# Fitting a nanobody to a greasy strand edged with acids

The target is a ketosteroid isomerase-like protein from Actinomycetes, and the binder is a nanobody of 120 residues. The site poses a mixed chemical problem. Much of it is hydrophobic: a helix face, a strand carrying a tryptophan and several aliphatic side chains, and a loop with two neighboring prolines. Acidic residues are threaded through it, and a strand and its adjoining loop expose backbone that can hydrogen bond. A binder has to cover the grease without leaving the polar groups badly matched.

Target sequence: MRRTQTMPASSPEEIPGMIAQAFNTNDPQAMLDLFEPTGVLITPPSGKPVAGIAAVTNELMAMFQVIRSADIEMTSAVRSGDLAMTHADWKLQGVDADGTPVELAGRGTVVSRLQPDATWRIVFDDPVGV

Starting nanobody sequence: QVQLVETGGGLVQAGGSLRLSCAASGNISDIFAMGWFRQAPGKQRELVAAILYGGGTSYADSVKGRFTISRDNTKGSVYLQMNSLKPEDTAVYYCAAGTGFGAPSFFDYWGRGTQVTVSS

Folding the sequences together gives this model.
């Protein structure tokens, strides 16, 4: 039973909500689909960038193993040409493998790019960068 | 490797205040989040408050408005100011630290705990 189509972002302002929905429905593929194939995830706490589908998938799967719900509220969006920068406040709740509750809050930044098909995809996702 | 030591627990009357401190030592530069948990006898350990390296804070509903978590990132210390204490806050309070999502446990390091007792 495979998804035949993921609803792509039609504006950069939609991306924070789509990230939250991916966590809230436990759908890591939906979040991965928001990235460009060469998109970069800035990994906390080190700030090391990981790039490309395989590396980003590995990091997202680690997050999805813990996070059970996310509330992401966009606080700003700015466009310049084919790029947009969005900032968001996020809260997450989850449970780690030992059953220990996790509840965190922070602020993050996403840079997205307009695609030839008029959709928007993530170029950089920095979950703790502001 | 990180070692955590809690101080500041004790006996206080309802309505009173306490300030808990957690001193961290070792390789503290990799800590992503620190927090306070508490466990009362016969109950599961619960998260009380957490703080990210960047200063974002989160609180259990039962302590919002009464407790404040803060962090000194240069010393790796975390603090819990507890005001308007209730008998229901009686528990052993544990400091915890975690380095992120990549390990099986999010909070990898734990102190031995400090007792807080709130008398009516």
């Amino acid at each position: 039973m495979r998804r035949t189509q993921t609803m792509p972002a039609s504006s950069p302002e939609e991306i924070p909500g789509m990230i939250a929905q991916a966590f809230n429905t436990n759908d890591p593929q939906a979040m991965l689909d928001l990235f460009e194939p060469t998109g970069v995830l800035i990994t906390p706490p080190s700030g090391k960038p990981v790039a490309g589908i395989a590396a980003v998938t590995n990091e997202l799967m680690a997050m999805f193993q813990v996070i059970r719900s996310a509330d992401i509220e966009m606080t700003s969006a700015v466009r310049s040409g084919d790029l947009a920068m969005t900032h968001a406040d996020w809260k997450l709740q989850g449970v780690d493998a030992d059953g220990t509750p996790v509840e965190l809050a922070g602020r993050g930044t996403v840079v997205s790019r307009l695609q030839p098909d008029a959709t928007w995809r993530i170029v950089f996702d920095d979950p703790v960068g502001v | 490797q990180v070692q955590l030591v809690e101080t500041g627990g004790g006996l206080v009357q309802a309505g009173g205040s306490l300030r808990l401190s957690c001193a961290a030592s070792g390789n503290i530069s990799d800590i992503f989040a620190m927090g306070w948990f508490r466990q009362a006898p016969g109950k599961q350990r619960e998260l009380v408050a957490a703080i990210l390296y960047g200063g974002g804070t989160s609180y259990a509903d039962s302590v919002k408005g009464r407790f404040t978590i803060s962090r000194d990132n240069t010393k790796g210390s975390v603090y819990l100011q507890m005001n308007s204490l209730k008998p229901e806050d009686t528990a052993v309070y544990y400091c915890a630290a975690g380095t992120g999502f990549g390990a099986p446990s999010f909070f990898d390091y734990w102190g031995r705990g400090t007792q807080v007792t709130v008398s009516s």

Residues are numbered sequentially along each chain. The structures are models, and every verdict on binding comes from a computed score of the interface, not from an experiment.

In the starting model, the binder's CDR3 does much of the work. F101 sits against the target's helix at A62, M63 and V66, and F106 covers D96, V102 and L104. L52 in CDR2 reaches W90, while F32 in CDR1 meets the prolines P44 and P45. This design is the first reference.

## 1. P104A and F107Y

The first mutant changed two CDR3 residues, P104A and F107Y. Its predicted binding was far stronger, so both substitutions were carried into the new reference. Residue 104 kept its backbone-to-backbone hydrogen bond with the target's A97, and residue 107 stayed at the margin near D96, T100 and P101. Elsewhere, L52 exchanged a contact with L104 for one with V128, and F32 lost V128. These small shifts do not explain so large a gain, and the pair was never separated, so neither substitution can claim it.

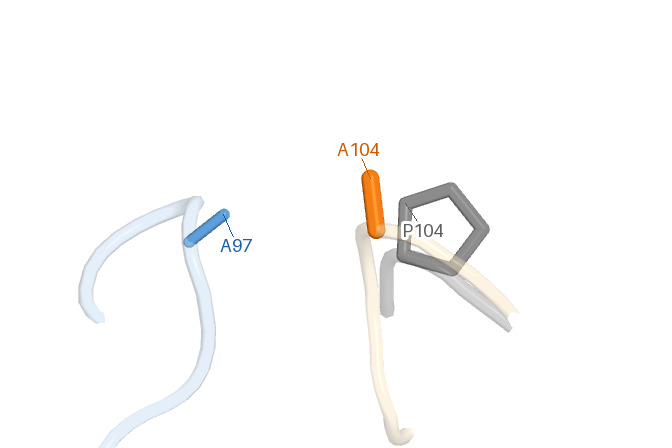
Close-up of P104A, with the old side chain in gray, the new one in orange and the target's A97 in blue. Only one of the repeated predictions is pictured each time, with dashes for its possible hydrogen bonds; the text counts only contacts that most of the models share.

## 2. G56R

G56R put a long, positively charged side chain into CDR2, where glycine had only brushed the target's A105 and G106. Predicted affinity was lower, and the reference stayed as it was. The arginine did gain contact with A105 and G106, but it also came close to the target's R107. Repulsion between two positive charges is a likely part of the cost.

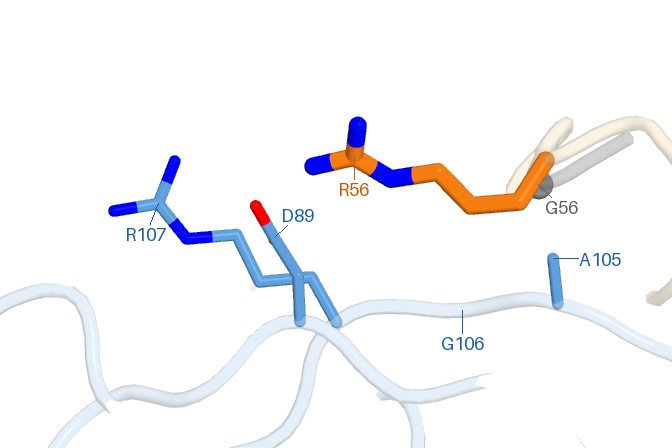
Close-up of G56R near the target's D89, A105, G106 and R107.

## 3. S105D and Y107R

This mutant carried two CDR3 substitutions, S105D and Y107R. Predicted binding was far weaker, and neither was kept. In the reference, S105 hydrogen bonded to the target's D98, while Y107 lay at the edge of D96, T100 and P101. The mutant's interface could not be modelled reliably, so its new contacts are unknown. An aspartate at 105 would bring negative charge toward D96 and D98, which may have hurt, but the share owed to Y107R cannot be told apart.

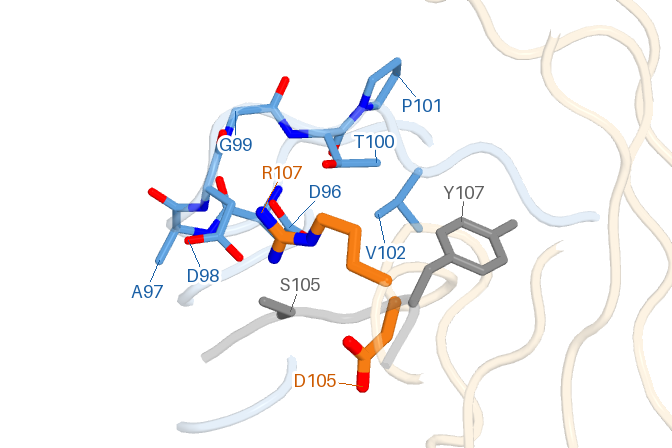
Close-up of S105D and Y107R, laid onto the earlier design's pose, with the target's D96 to V102 drawn.

## 4. Y53M

Y53M replaced a CDR2 tyrosine with a flexible, nonpolar methionine. Predicted affinity was essentially unchanged, and the reference kept its tyrosine. Neither side chain held a lasting contact with the target in the models, although the prolines P44 and P45 and V128 are nearby. With no contact lost or gained at this position, a flat result is unsurprising.

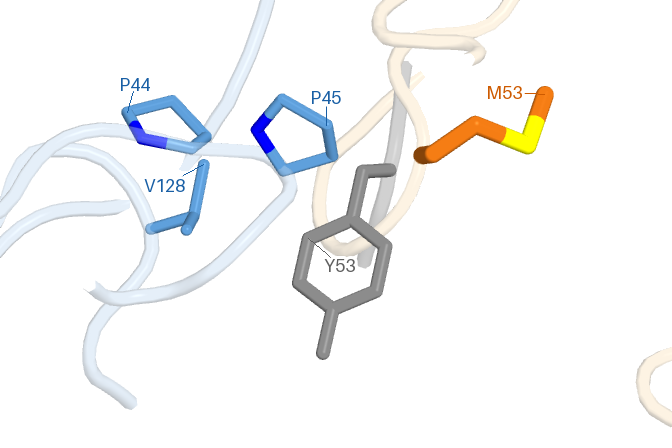
Close-up of Y53M, with the target's P44, P45 and V128 nearby.

## 5. F106I

F106I exchanged an aromatic ring in CDR3 for a smaller, branched aliphatic side chain. Predicted binding was much weaker, and F106 was retained. The phenylalanine had covered the target's D96, V102 and L104, while its backbone hydrogen bonded to D96. The isoleucine version had no dependable modelled interface to compare. It is still hydrophobic, so the likelier loss is the broad, flat surface of the ring.

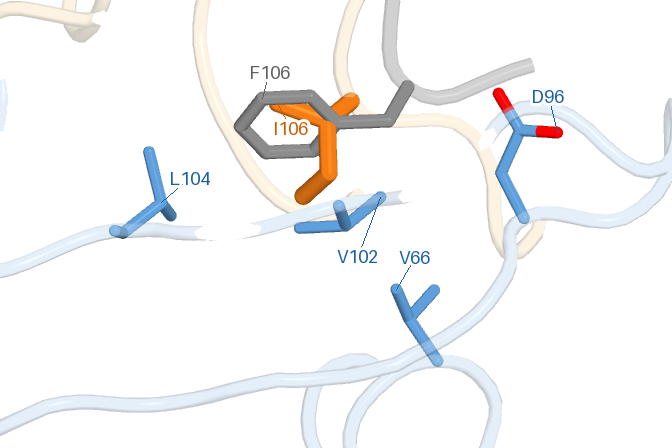
Close-up of F106I beside the target's V66, D96, V102 and L104.

## 6. S58R and F106Y

Here S58R in CDR2 was paired with F106Y in CDR3. Predicted affinity was far lower, and the reference was unchanged. S58 had rested against the target's E103, an acid that might be expected to welcome an arginine. F106 had filled its place over D96, V102 and L104, where tyrosine would keep the ring but add a polar hydroxyl. The computed pose was too uncertain to show what either newcomer did, and the pairing leaves the blame unassigned.

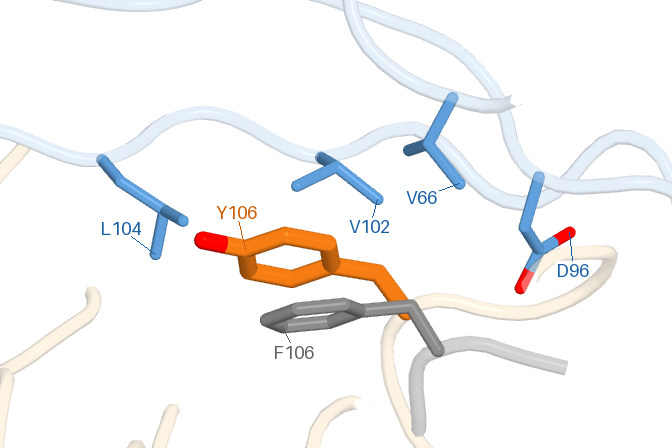
Close-up of F106Y, laid onto the earlier design's pose, with the target's V66, D96, V102 and L104.

## 7. F106L

F106L again tried an aliphatic side chain at the same CDR3 position, this time leucine. Predicted binding was much weaker, and the phenylalanine stayed. This model was clear enough to read. The backbone hydrogen bond to the target's D96 survived, as did contact with V102 and L104, but the side chain no longer covered D96. In the framework, L47 also lost its contact with P101. Leucine's smaller, nonaromatic surface probably covers this spot less fully, so the backbone bond and some grease appear not to be enough.

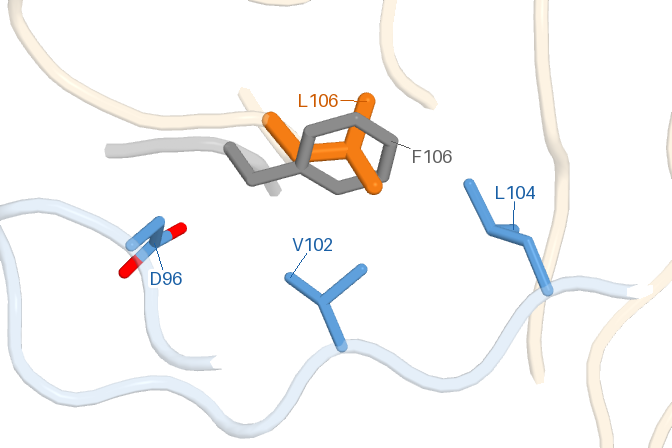
Close-up of F106L at the target's D96, V102 and L104.

## 8. G56W

G56W placed a large aromatic side chain at the CDR2 glycine. Predicted affinity fell, and G56 was kept. The tryptophan made more contact than glycine had, settling against the target's A105, G106 and R107. Meanwhile, L52 moved from V128 to L104. The contacts do not explain the loss, since the mutant seems to gain surface. Unlike arginine, tryptophan carries no charge, so repulsion cannot be the reason here.

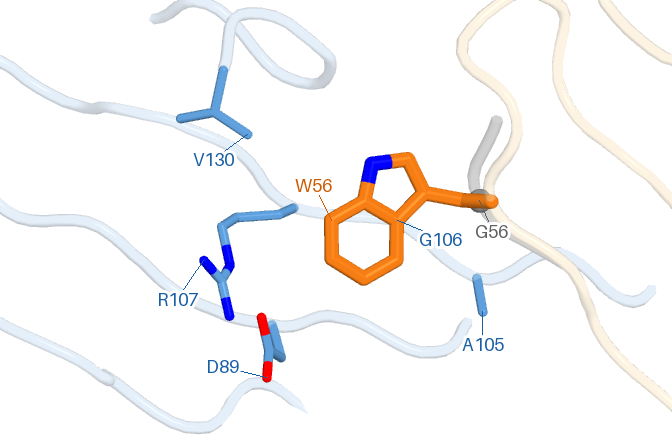
Close-up of G56W, with the target's D89, A105, G106, R107 and V130.

## 9. S105P

S105P removed a small polar side chain from CDR3 and put in a rigid, nonpolar one. Predicted binding was about the same, and the reference kept its serine. The hydrogen bond from S105 to the target's D98 disappeared, but the proline rested against D96 and D98. Around it, Y107 gained a backbone hydrogen bond to D96 and contact with V102, while A104 lost its backbone bond with A97 and F106 let go of L104. Gains and losses may roughly have canceled.

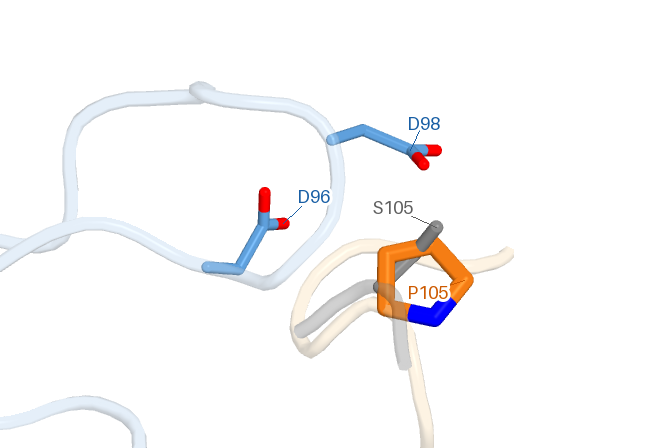
Close-up of S105P beside the target's D96 and D98.

## 10. F106Q

F106Q gave the central CDR3 position a polar, uncharged side chain. Predicted affinity was far lower, and F106 remained. The phenylalanine's contacts with the target's D96, V102 and L104 were the ones at stake, and the model offered no reliable picture of what replaced them. Glutamine has neither a ring nor a greasy surface, so it is probably a poor cover for V102 and L104.

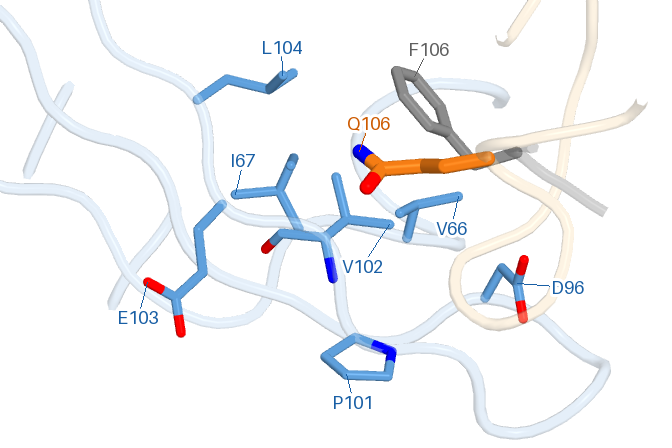
Close-up of F106Q, laid onto the earlier design's pose, with target residues including V66, D96, V102 and L104.

## 11. I31T and Y53M

This mutant combined I31T in CDR1 with Y53M in CDR2. Predicted binding was much weaker, and neither substitution was adopted. I31 had only grazed the target's P45, and Y53 had no steady contact at all. The mutant's own interface was not modelled with confidence. Y53M alone had made no real difference against this same reference, so suspicion falls on I31T, or on the two together. Threonine is smaller and more polar than isoleucine, which may matter in this loop.

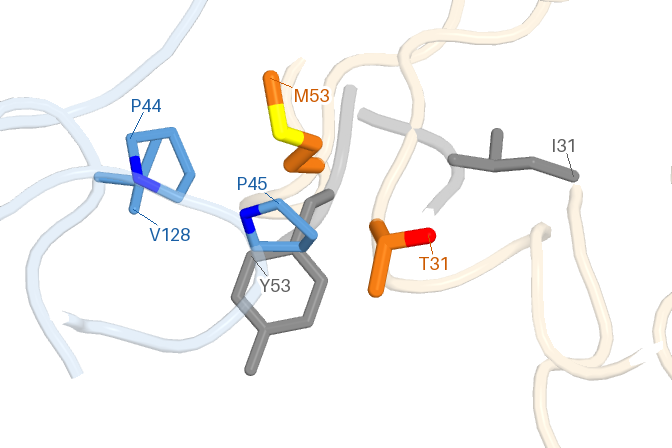
Close-up of Y53M and I31T, laid onto the earlier design's pose, with the target's P44, P45 and V128.

## 12. S105G

S105G stripped the side chain from the CDR3 serine. Predicted affinity was lower, and S105 was kept. The hydrogen bond to the target's D98 went with it, leaving glycine only a faint touch on D96 and D98. L52 also shifted from V128 to L104. Proline had lost the same hydrogen bond without penalty, but it offered surface to both aspartates. The likelier lesson is that this position needs some side chain contact, whether polar or not.

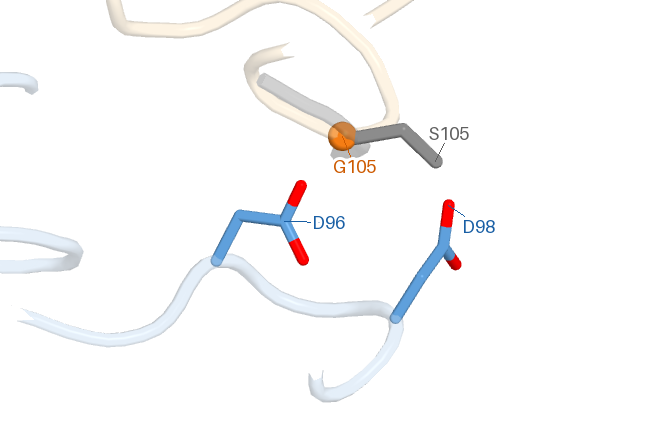
Close-up of S105G beside the target's D96 and D98.

## 13. S29G and L52Y

S29G in CDR1 was joined here by L52Y in CDR2. Predicted binding was far weaker, and the reference did not change. L52 had lain against the target's W90 and V128. The tyrosine kept both and added A105, while G29 came lightly against P45 and Y53 gained P44. On contacts alone this looks like an improvement, so they do not explain the drop. Nor can the two substitutions be judged separately.

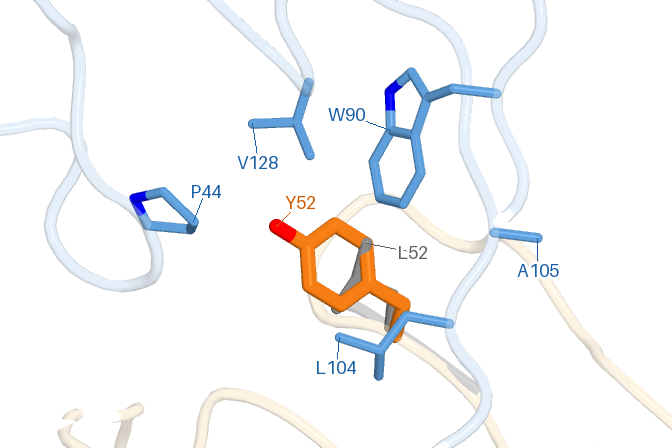
Close-up of L52Y among the target's P44, W90, L104, A105 and V128.

## 14. L52I

L52I kept the CDR2 side chain aliphatic and the same size, but moved its branch closer to the backbone. Predicted affinity was higher, and I52 entered the new reference. The contact with the target's W90 was preserved, while V128 was given up for L104. A compact, branched side chain may simply fit better between W90 and L104, two hydrophobic neighbors.

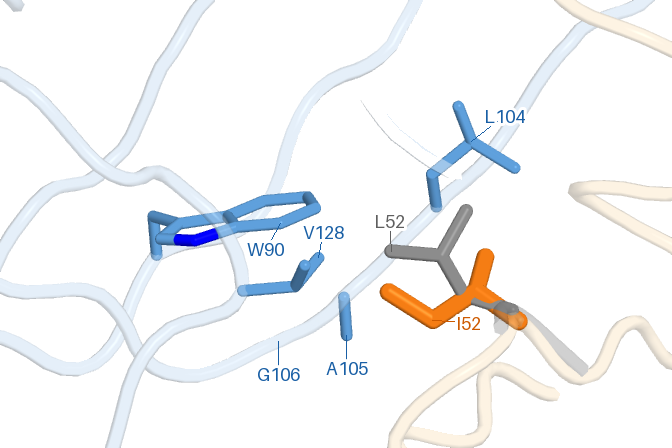
Close-up of L52I near the target's W90, L104, A105, G106 and V128.

## 15. I52S and T57Y

This mutant paired I52S with T57Y, both in CDR2. Predicted binding was far weaker, and I52 and T57 stayed. I52 had been resting on the target's W90 and L104, and T57 had only skimmed A105. No credible pose emerged for the mutant. Serine is small and polar, a likely poor partner for W90 and L104, but the bulky tyrosine at 57 may have contributed too.

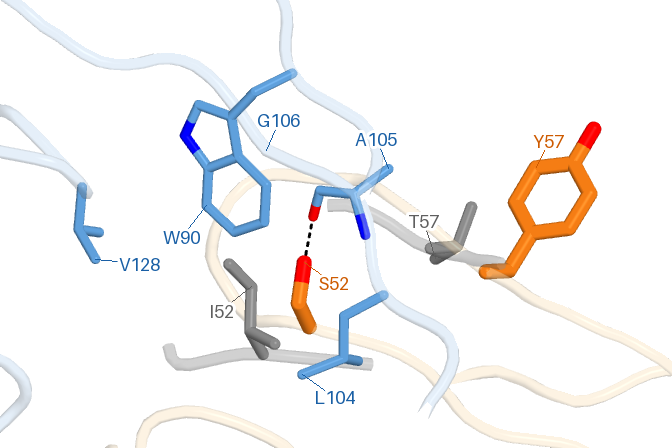
Close-up of I52S and T57Y, with the target's W90, L104, A105, G106 and V128.

## 16. D30P

D30P swapped a charged CDR1 side chain for a rigid, uncharged one. Predicted affinity was nearly identical, and the reference retained D30. Both residues made only slight contact with the target's P45. The aspartate's charge had no listed partner on the target, which fits the lack of any clear effect when it was removed.

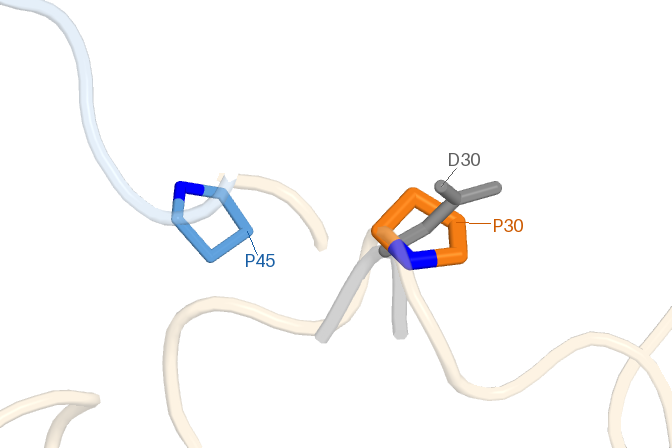
Close-up of D30P beside the target's P45.

## 17. I31A

I31A trimmed the CDR1 isoleucine to a methyl group. Predicted binding was much weaker, and I31 was kept. The isoleucine had little direct contact, just a light touch on the target's P45, and the mutant could not be placed reliably. Direct contacts therefore do not account for the size of the loss. Isoleucine's hydrophobic bulk may instead help hold the binder's own loop in shape.

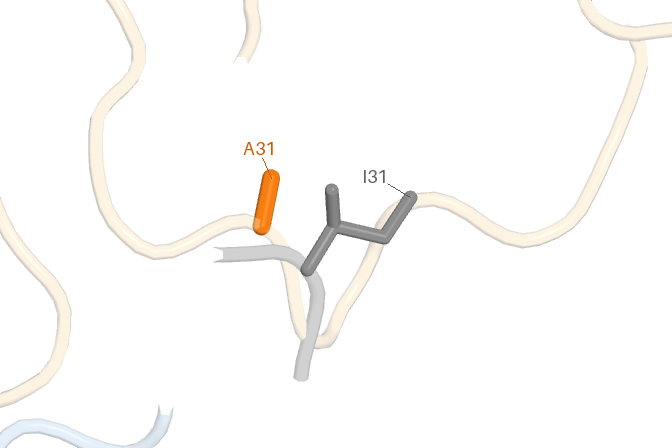
Close-up of I31A, where no target residue lies close enough to be drawn.

## 18. I52L and A104H

The last mutant combined I52L in CDR2 with A104H in CDR3. Predicted affinity was lower, and neither was kept. L52 still met the target's W90 and L104, and H104 settled against A97 and hydrogen bonded to D98. I52L alone would recreate the earlier reference, already predicted to bind less well than the I52 version, so it plausibly accounts for some of the loss. What A104H added or cost remains unclear, despite its new hydrogen bond.

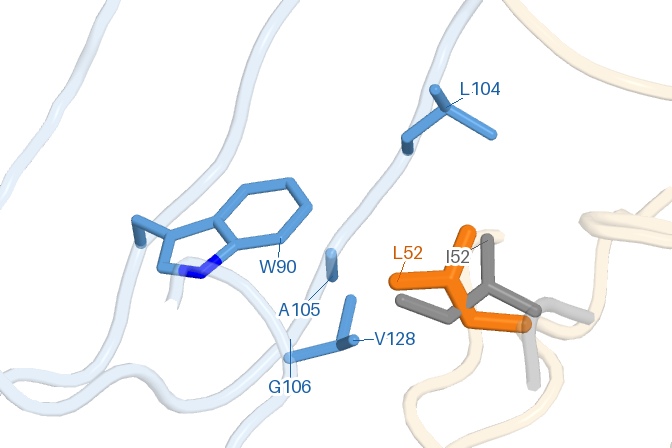
Close-up of I52L near the target's W90, L104, A105, G106 and V128.

## The design that came out ahead

The best design overall was the reference set by L52I, which differs from the start by L52I, P104A and F107Y. Its predicted binding was far stronger than the starting design's, and its interface was modelled with confidence.

Final nanobody sequence: QVQLVETGGGLVQAGGSLRLSCAASGNISDIFAMGWFRQAPGKQRELVAAIIYGGGTSYADSVKGRFTISRDNTKGSVYLQMNSLKPEDTAVYYCAAGTGFGAASFYDYWGRGTQVTVSS

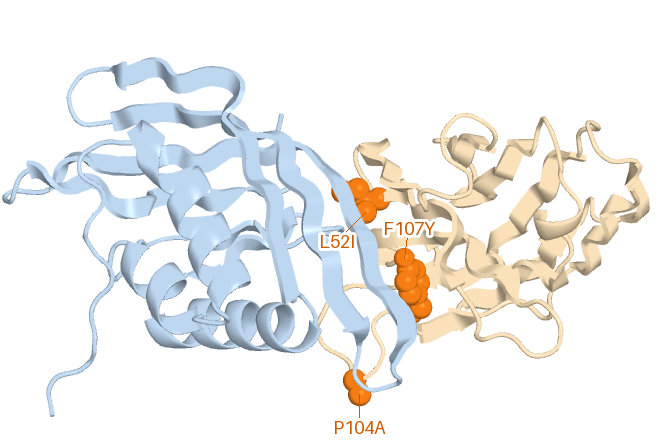
The whole final complex, with the target in pale blue, the binder in pale orange and the changed side chains as orange spheres.

## What this target wants from a binder

The predictions favor phenylalanine at 106, over the target's D96, V102 and L104. Isoleucine, leucine and glutamine each did much worse there alone. Tyrosine also failed, but only alongside S58R, so it remains unsettled.

At 52, facing W90 and L104, they favor a compact aliphatic side chain, with isoleucine ahead of leucine. Serine and tyrosine fared badly in mutants that carried a second change. At 31, isoleucine is worth keeping even though it hardly meets the target: alanine was much worse alone, and threonine was much worse beside a substitution that was harmless by itself.

Position 105, next to D96 and D98, favors a side chain that can make contact. Serine and proline were about equal, while glycine was weaker. Aspartate is best avoided near those acids, though it was tested only in a pair. Glycine at 56 is favored over arginine or tryptophan, a reminder that extra contact does not guarantee stronger predicted binding. Positions 30 and 53 tolerated the single changes tried.

Alanine at 104 and tyrosine at 107 are worth keeping together, since their shared gain was never divided. F101 on the helix and F32 at the prolines were never varied. Their contacts suggest aromatic side chains suit those places, but no mutant tested it.